# Side-chain replacements in a minibinder for a Prosthecochloris response regulator

The target is a response regulator from Prosthecochloris.

Target sequence: MKILVIDDDDAVLNYIREILRHDGFNVLTTDNGSTAFEKLARNCDVTAVITDIIMPEEEGIEIIKKIKSEHPHIKIVAISGGGKMSPQSYLQLAYAVGADATLRKPFGHKELLNTLQNL

Starting binder: MKNMSPEEVERIAEGFKKKGKEAGFSKEDQELLREVAAAMGSGDKAEYKKLQEKLDKMPLKNLKAALKVLRNQ

Computed backbone of the complex, before any changes:
């Protein structure tokens, strides 16, 4: 199973990559939407995308819509971090635009793997 | 689906209404945002599936404006 992870936070990218590689997943990472679509075009065997929805210029929603249009077979997990704002409404909007699952940061190893298993 | 409280749904619906009026959304887009807020309260997957088709047609900048409403809650 090959997974693309999109997040502008290198610490989050590394965290997710280490969890997934430990469990035998093939993982690609990127920090922006343009590079993400280049990688999807080059890697037709990607079956899931994990993307942050709170990035500069709100790219996560754009990424979800474009993936559902261009790669409808890819399963999408939308993630969002804590902070001053409630992430619940962001994740609900991500789901409404086509995400297949949502995951709220911070999350642990088991939460991430269970989310992927249920796709 | 995680359910939202009725109070959160009401705040979001009012925020969507204000932003839609302020930004000049079409009547169709204003109605769609009301439906989105209602679906957040119910958690009904059938409602979300119905909304996905309509949201595909909404201009992306209107979706971004709606996201800003959620960010300011």
């Amino acid at each position: 199973m090959k997974i693309l992870v999109i997040d502008d936070d290198d610490a989050v990218l590394n965290y997710i990559r280490e969890i997934l590689r430990h469990d035998g997943f093939n993982v690609l990472t990127t920090d922006n939407g343009s590079t993400a679509f280049e990688k999807l075009a080059r890697n037709c065997d990607v079956t899931a995308v994990i993307t942050d929805i709170i990035m500069p210029e709100e790219e996560g929603i754009e990424i979800i819509k474009k993936i559902k249009s261009e790669h409808p077979h890819i399963k999408i997990v939308a993630i969002s971090g804590g902070g001053k704002m409630s992430p619940q409404s962001y994740l609900q909007l991500a789901y409404a635009v086509g995400a297949d699952a949502t995951l709220r940061k911070p999350f642990g190893h088991k939460e991430l793997l269970n989310t992927l298993q249920n796709l | 689906m995680k359910n939202m409280s009725p109070e959160e749904v009401e705040r979001i619906a009012e925020g969507f209404k204000k932003k839609g009026k302020e930004a000049g959304f079409s009547k169709e887009d204003q109605e769609l945002l009301r439906e989105v807020a209602a679906a957040m309260g119910s958690g009904d997957k059938a409602e979300y599936k119905k909304l996905q088709e309509k949201l595909d047609k909404m201009p992306l900048k209107n979706l971004k404006a709606a996201l800003k409403v959620l960010r300011n809650q």

All structures and binding effects are predictions from modelled interfaces, not measurements.

## L60S and K68P

With L60S and K68P, the predicted complex seems about as tightly bound. In helix 4, binder L60 lies against target E62, while binder K68 has no steady partner. The mutant's pose is uncertain, so the tie is weak evidence of tolerance. The starting design remains the incumbent.

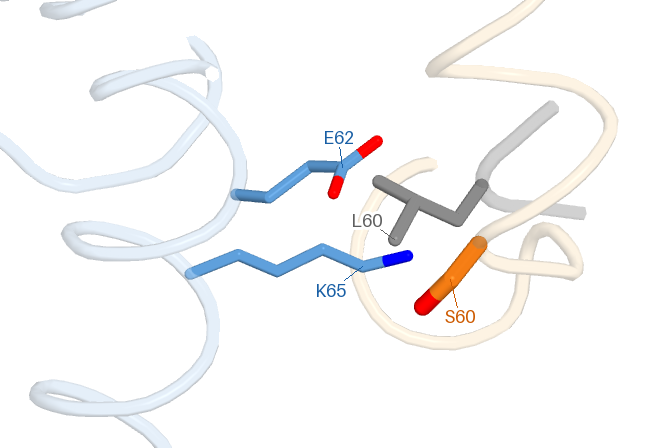
L60S near target E62 and K65, with the old side chain gray, the new one orange and target residues blue. The close-ups each come from a single predicted structure, whose polar contacts are dashed; only those that persist from model to model count as bonds in the text.

## R71P

R71P loosens the binder's predicted hold. Late in helix 4, arginine touches target E58, M85 and Y90, with a salt bridge to E58 and a backbone hydrogen bond to Y90. Proline lacks that reach and may distort the helix. The mutant cannot be placed reliably and is dropped.

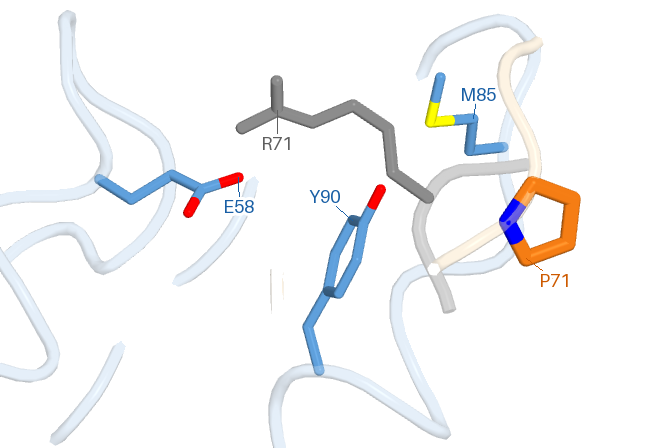
R71P, laid onto the earlier pose, with target E58, M85 and Y90.

## L63K and K64Q

With L63K and K64Q, the modelled grip weakens. The first replacement puts a positive charge where leucine meets target K65; the second removes a salt bridge to target E62. Either could hurt, but the pose is unresolved. Neither is kept.

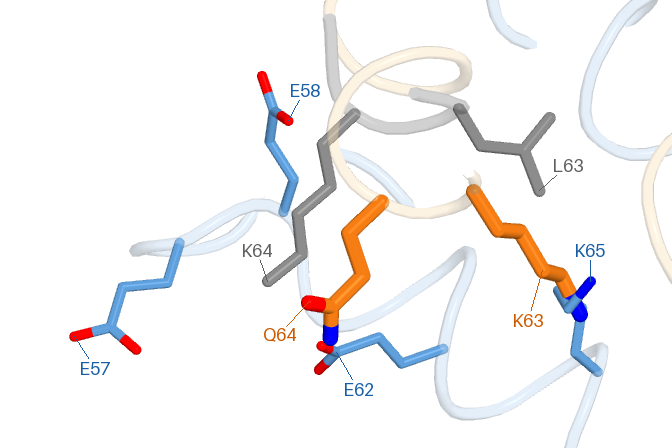
L63K and K64Q, laid onto the earlier pose, with target E57, E58, E62 and K65.

## M4L and K64N

The M4L/K64N mutant is predicted to bind about as well as the incumbent. In the binder's N-terminal loop, L4 keeps methionine's contact with target S89 and adds Q88. Binder N64 hydrogen-bonds to target E62 in place of the salt bridge, and binder D56 gains a salt bridge to target K65. These changes may offset one another, and the incumbent stays.

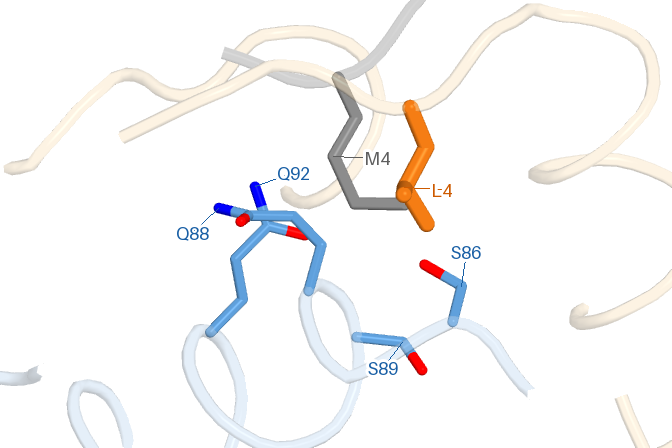
M4L with target S86, Q88, S89 and Q92.

## M1F and E10R

With M1F and E10R, predicted affinity rises. Phenylalanine retains contact with target Q92 and Y95 and reaches T102, plausibly through its broader surface. Position 10, in helix 1, has no steady partner before or after. Binder K64 also gains contact with target E58 and a hydrogen bond to the E57 backbone, while binder R71 loses its backbone bond to target Y90. The pair shares the credit, and the mutant becomes the incumbent.

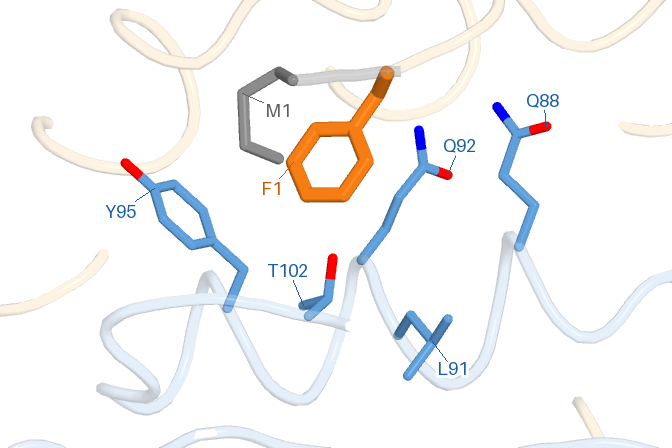
M1F with target Q88, L91, Q92, Y95 and T102.

## N3D and R71P

With N3D and R71P, the modelled complex seems far more loosely bound, with no dependable pose. Binder N3 only grazes target Q88, whereas R71 now covers target I54 and Y90 and pairs with E58. Proline, already unfavorable alone, is the likelier cause. Both replacements are discarded.

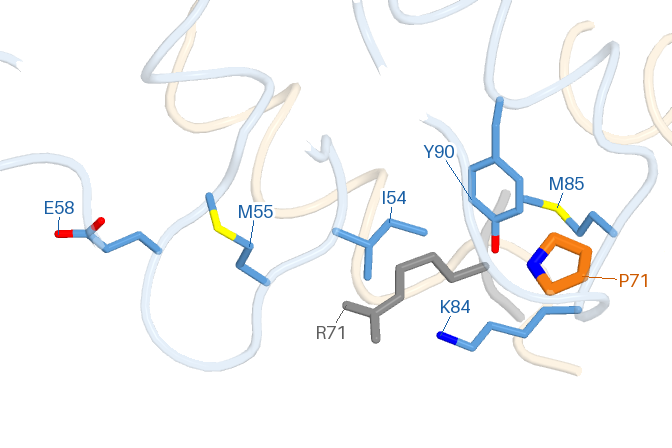
R71P with target I54, E58, M85 and Y90.

## F1M and R71N

F1M with R71N makes the predicted hold much looser and the pose uncertain. Methionine undoes the aromatic replacement beside target Q92, Y95 and T102, and asparagine is probably too short and polar to cover target I54 and Y90. The incumbent stands.

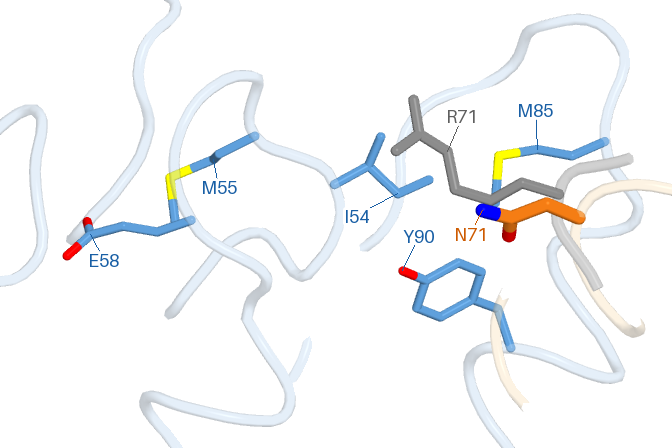
R71N with target I54, E58, M85 and Y90.

## K45I, D56R and L60K

With K45I, D56R and L60K, the computed hold loosens sharply. In helix 3, binder K45 rests against target Y95 and binder D56 makes a backbone hydrogen bond to target K65. New positive charges at 56 and 60 could repel that lysine, though no reliable pose supports this reading. None is retained.

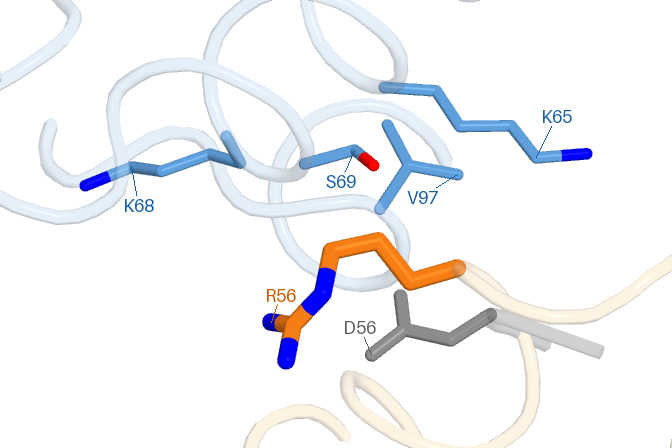
D56R with target K65, K68, S69 and V97.

## F1Y, K2R and L55T

The F1Y/K2R/L55T mutant is expected to bind worse, and its placement is unclear. Tyrosine adds a hydroxyl to the terminal ring, and arginine keeps the charge of K2, whose backbone bonds to target Q88. Threonine shortens the helix 3 leucine beside target A96, perhaps sacrificing nonpolar contact. The mutant is set aside.

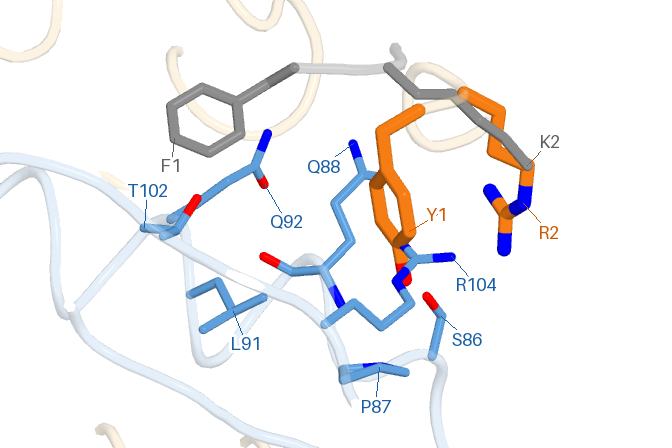
F1Y and K2R, laid onto the earlier pose, with target Q88, L91, Q92 and T102.

## N3R, L60K and K64D

With N3R, L60K and K64D, predicted affinity falls steeply and no pose is convincing. Binder N3 has little contact to lose, and L60K trades leucine for a charge beside target E62. Aspartate at 64 would face target E57, E58 and E62, making repulsion a plausible cause. The incumbent is unchanged.

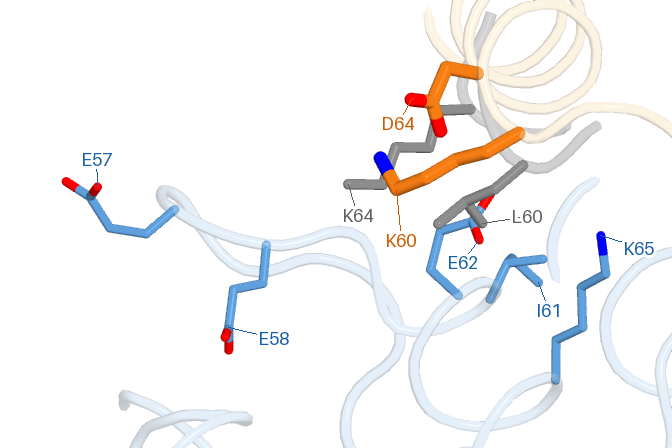
L60K and K64D with target E57, E58, I61, E62 and K65.

## Y48W, K64H and R71S

With Y48W, K64H and R71S, the complex seems much less tightly bound in the prediction. Binder Y48, in helix 3, hydrogen-bonds to target Q92 and touches Y95 and A96, where tryptophan may be too bulky. Histidine and serine would probably forfeit the salt bridges to target E62 and E58. The uncertain pose cannot separate these effects, and the mutant is dropped.

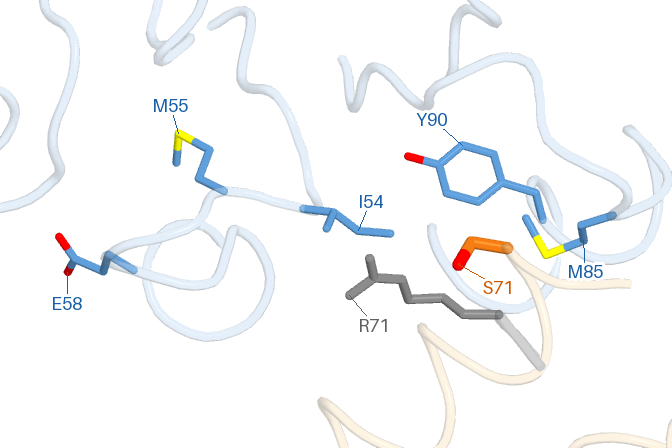
R71S with target I54, E58, M85 and Y90.

## D56E, K64E and R71Q

Together, D56E, K64E and R71Q greatly weaken the modelled hold and leave the pose in doubt. D56E preserves charge, but K64E again sets an acid among the target's glutamates, and R71Q puts a neutral amide near target I54 and Y90. The charge reversal is a likely contributor. None carries forward.

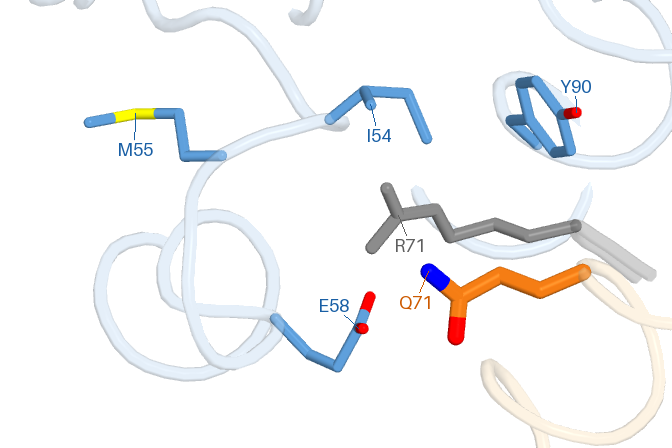
R71Q, laid onto the earlier pose, with target I54, E58 and Y90.

## V36I and M40Q

With V36I and M40Q, both in helix 2, the predicted hold loosens greatly. Binder V36 skims target L93, while binder M40 lies against target S89 and Q92. Crowding by isoleucine or burial of glutamine's amide could be responsible, but the mutant has no trustworthy pose. The incumbent stays.

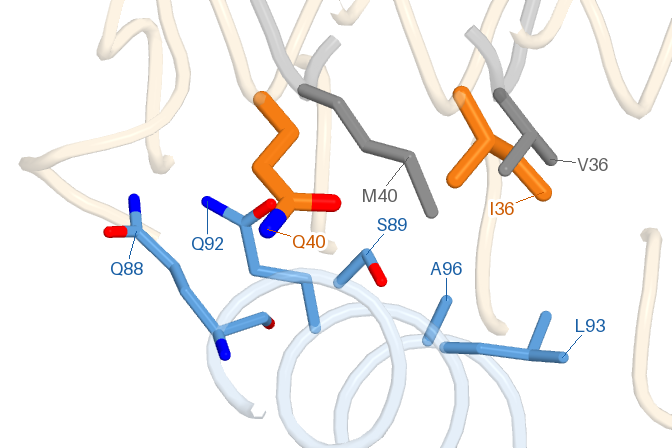
V36I and M40Q, laid onto the earlier pose, with target S89, Q92, L93 and A96.

## K2F

The K2F mutant is predicted to bind worse. Its ring meets target Q88, and its backbone hydrogen bond moves from Q88 to Q92. Farther away, binder D56 loses its bond to target K65, and binder K64 its contacts with target E57 and E58. A local gain may thus shift the whole binder unfavorably. Lysine is kept.

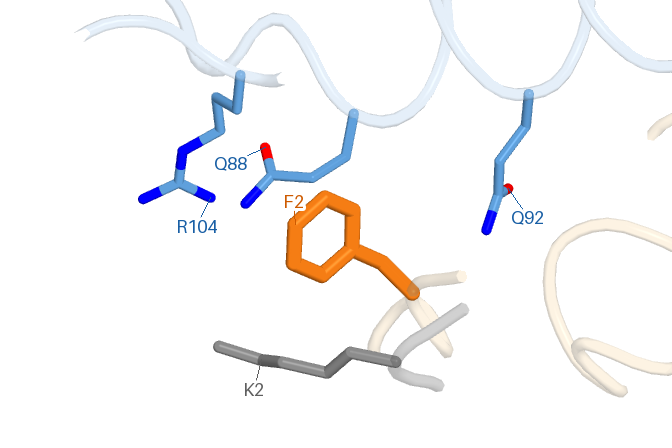
K2F with target Q88, Q92 and R104.

## K49R, D56Q and R71M

With K49R, D56Q and R71M, computed affinity rises. In helix 3, R49 hydrogen-bonds to target Y95, which lysine only brushed. Binder Q56 keeps the backbone bond to target K65, leans against target K65 and K68, and bonds to the V97 backbone. Binder M71 gives up the salt bridge to target E58 but still covers I54 and Y90, suggesting that a long nonpolar chain suffices here. No replacement is isolated, and all three enter the incumbent.

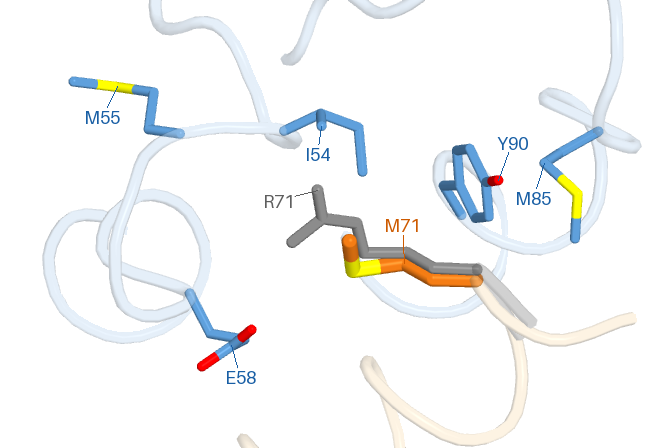
R71M with target I54, E58, M85 and Y90.

## K68R

With K68R, the modelled complex seems more tightly bound. Lysine at this helix 4 position already touches target E58; arginine keeps the contact and adds a salt bridge. Its longer reach probably lets it supply the charge pairing that R71M removed. This mutant becomes the incumbent.

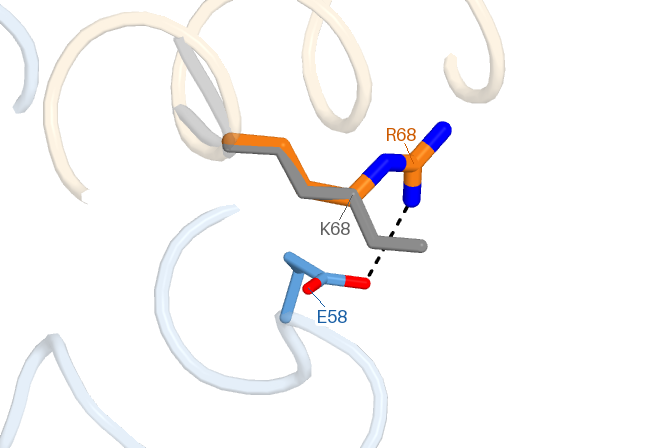
K68R with target E58.

## M4L and Y48L

M4L with Y48L tightens the predicted hold. Binder L48 loses tyrosine's hydrogen bond to target Q92 but retains contact with Q92, Y95 and A96. Binder L4 exchanges contact with target S89 for a light touch on Q88 and Q92. Meanwhile, binder F1 leaves target T102 for Q88 and L91, and binder M40 gains a backbone bond to target Q92. A smaller residue at 48 may let these neighbors settle, although the replacements are not tested separately. Both are carried forward.

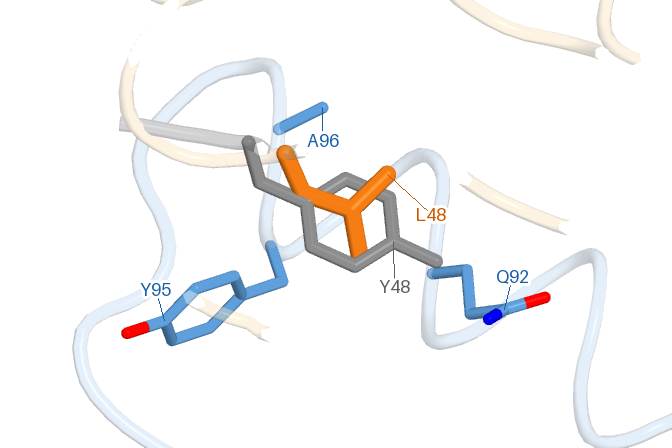
Y48L with target Q92, Y95 and A96.

## F1K

With F1K, the predicted hold is essentially unchanged. Phenylalanine contacts target Q88, L91, Q92 and Y95, whereas lysine merely grazes Q88. Firmer contact of binder L4 with target Q88 and S89, and of binder E8 with target M85, may compensate, although binder M58 loses a backbone bond to target K65. The incumbent keeps F1.

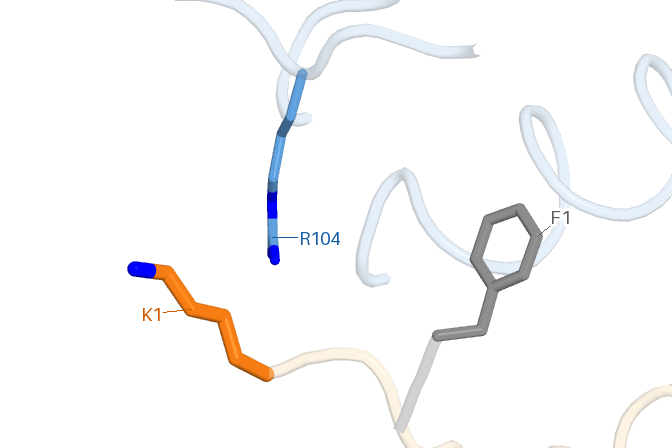
F1K, with the old binder laid onto the new pose, near target R104.

## The resulting design

The best design carries M1F, M4L, E10R, Y48L, K49R, D56Q, K68R and R71M. It has a confidently modelled interface and is predicted to bind far better than the start.

Final binder: FKNLSPEEVRRIAEGFKKKGKEAGFSKEDQELLREVAAAMGSGDKAELRKLQEKLQKMPLKNLKAALRVLMNQ

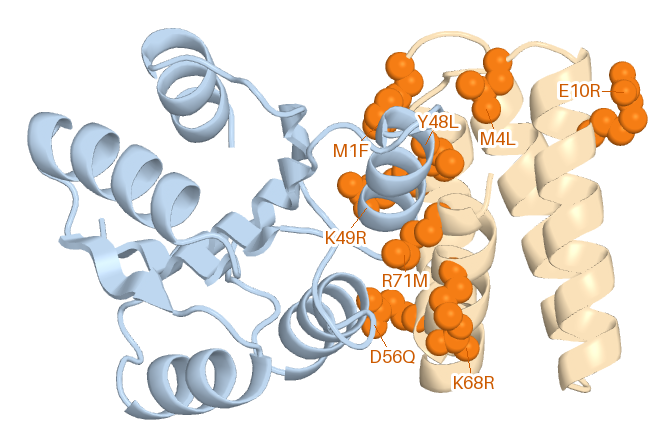
The final complex, with the target pale blue, the binder pale orange and side chains that differ from the start as orange spheres.

## What the predictions favor

The predictions favor nonpolar coverage of the target helix spanning Q88 to V97. Binder M40, L48 and L55 lie along it, while L63, L67, L70 and M71 extend the coverage across target V97, L93, Y90, I61 and I54. Position 48 does well with leucine, and position 71 appears to need a long chain with ample nonpolar surface. Phenylalanine suits position 1 but appears dispensable in the final setting.

Around this core, the models favor positive residues at binder 64 and 68, facing target E62 and E58; K68R is the only gain isolated to one replacement. Long hydrogen-bonding side chains fit at binder 49 and 56, where arginine reaches target Y95 and glutamine the V97 backbone.

Proline at 71 and phenylalanine at 2 are each disfavored on their own. Combined replacements also argue, less firmly, against acids at 64, lysine at 60 or 63, amides or serine at 71, and polar substitutes for M40 or L55.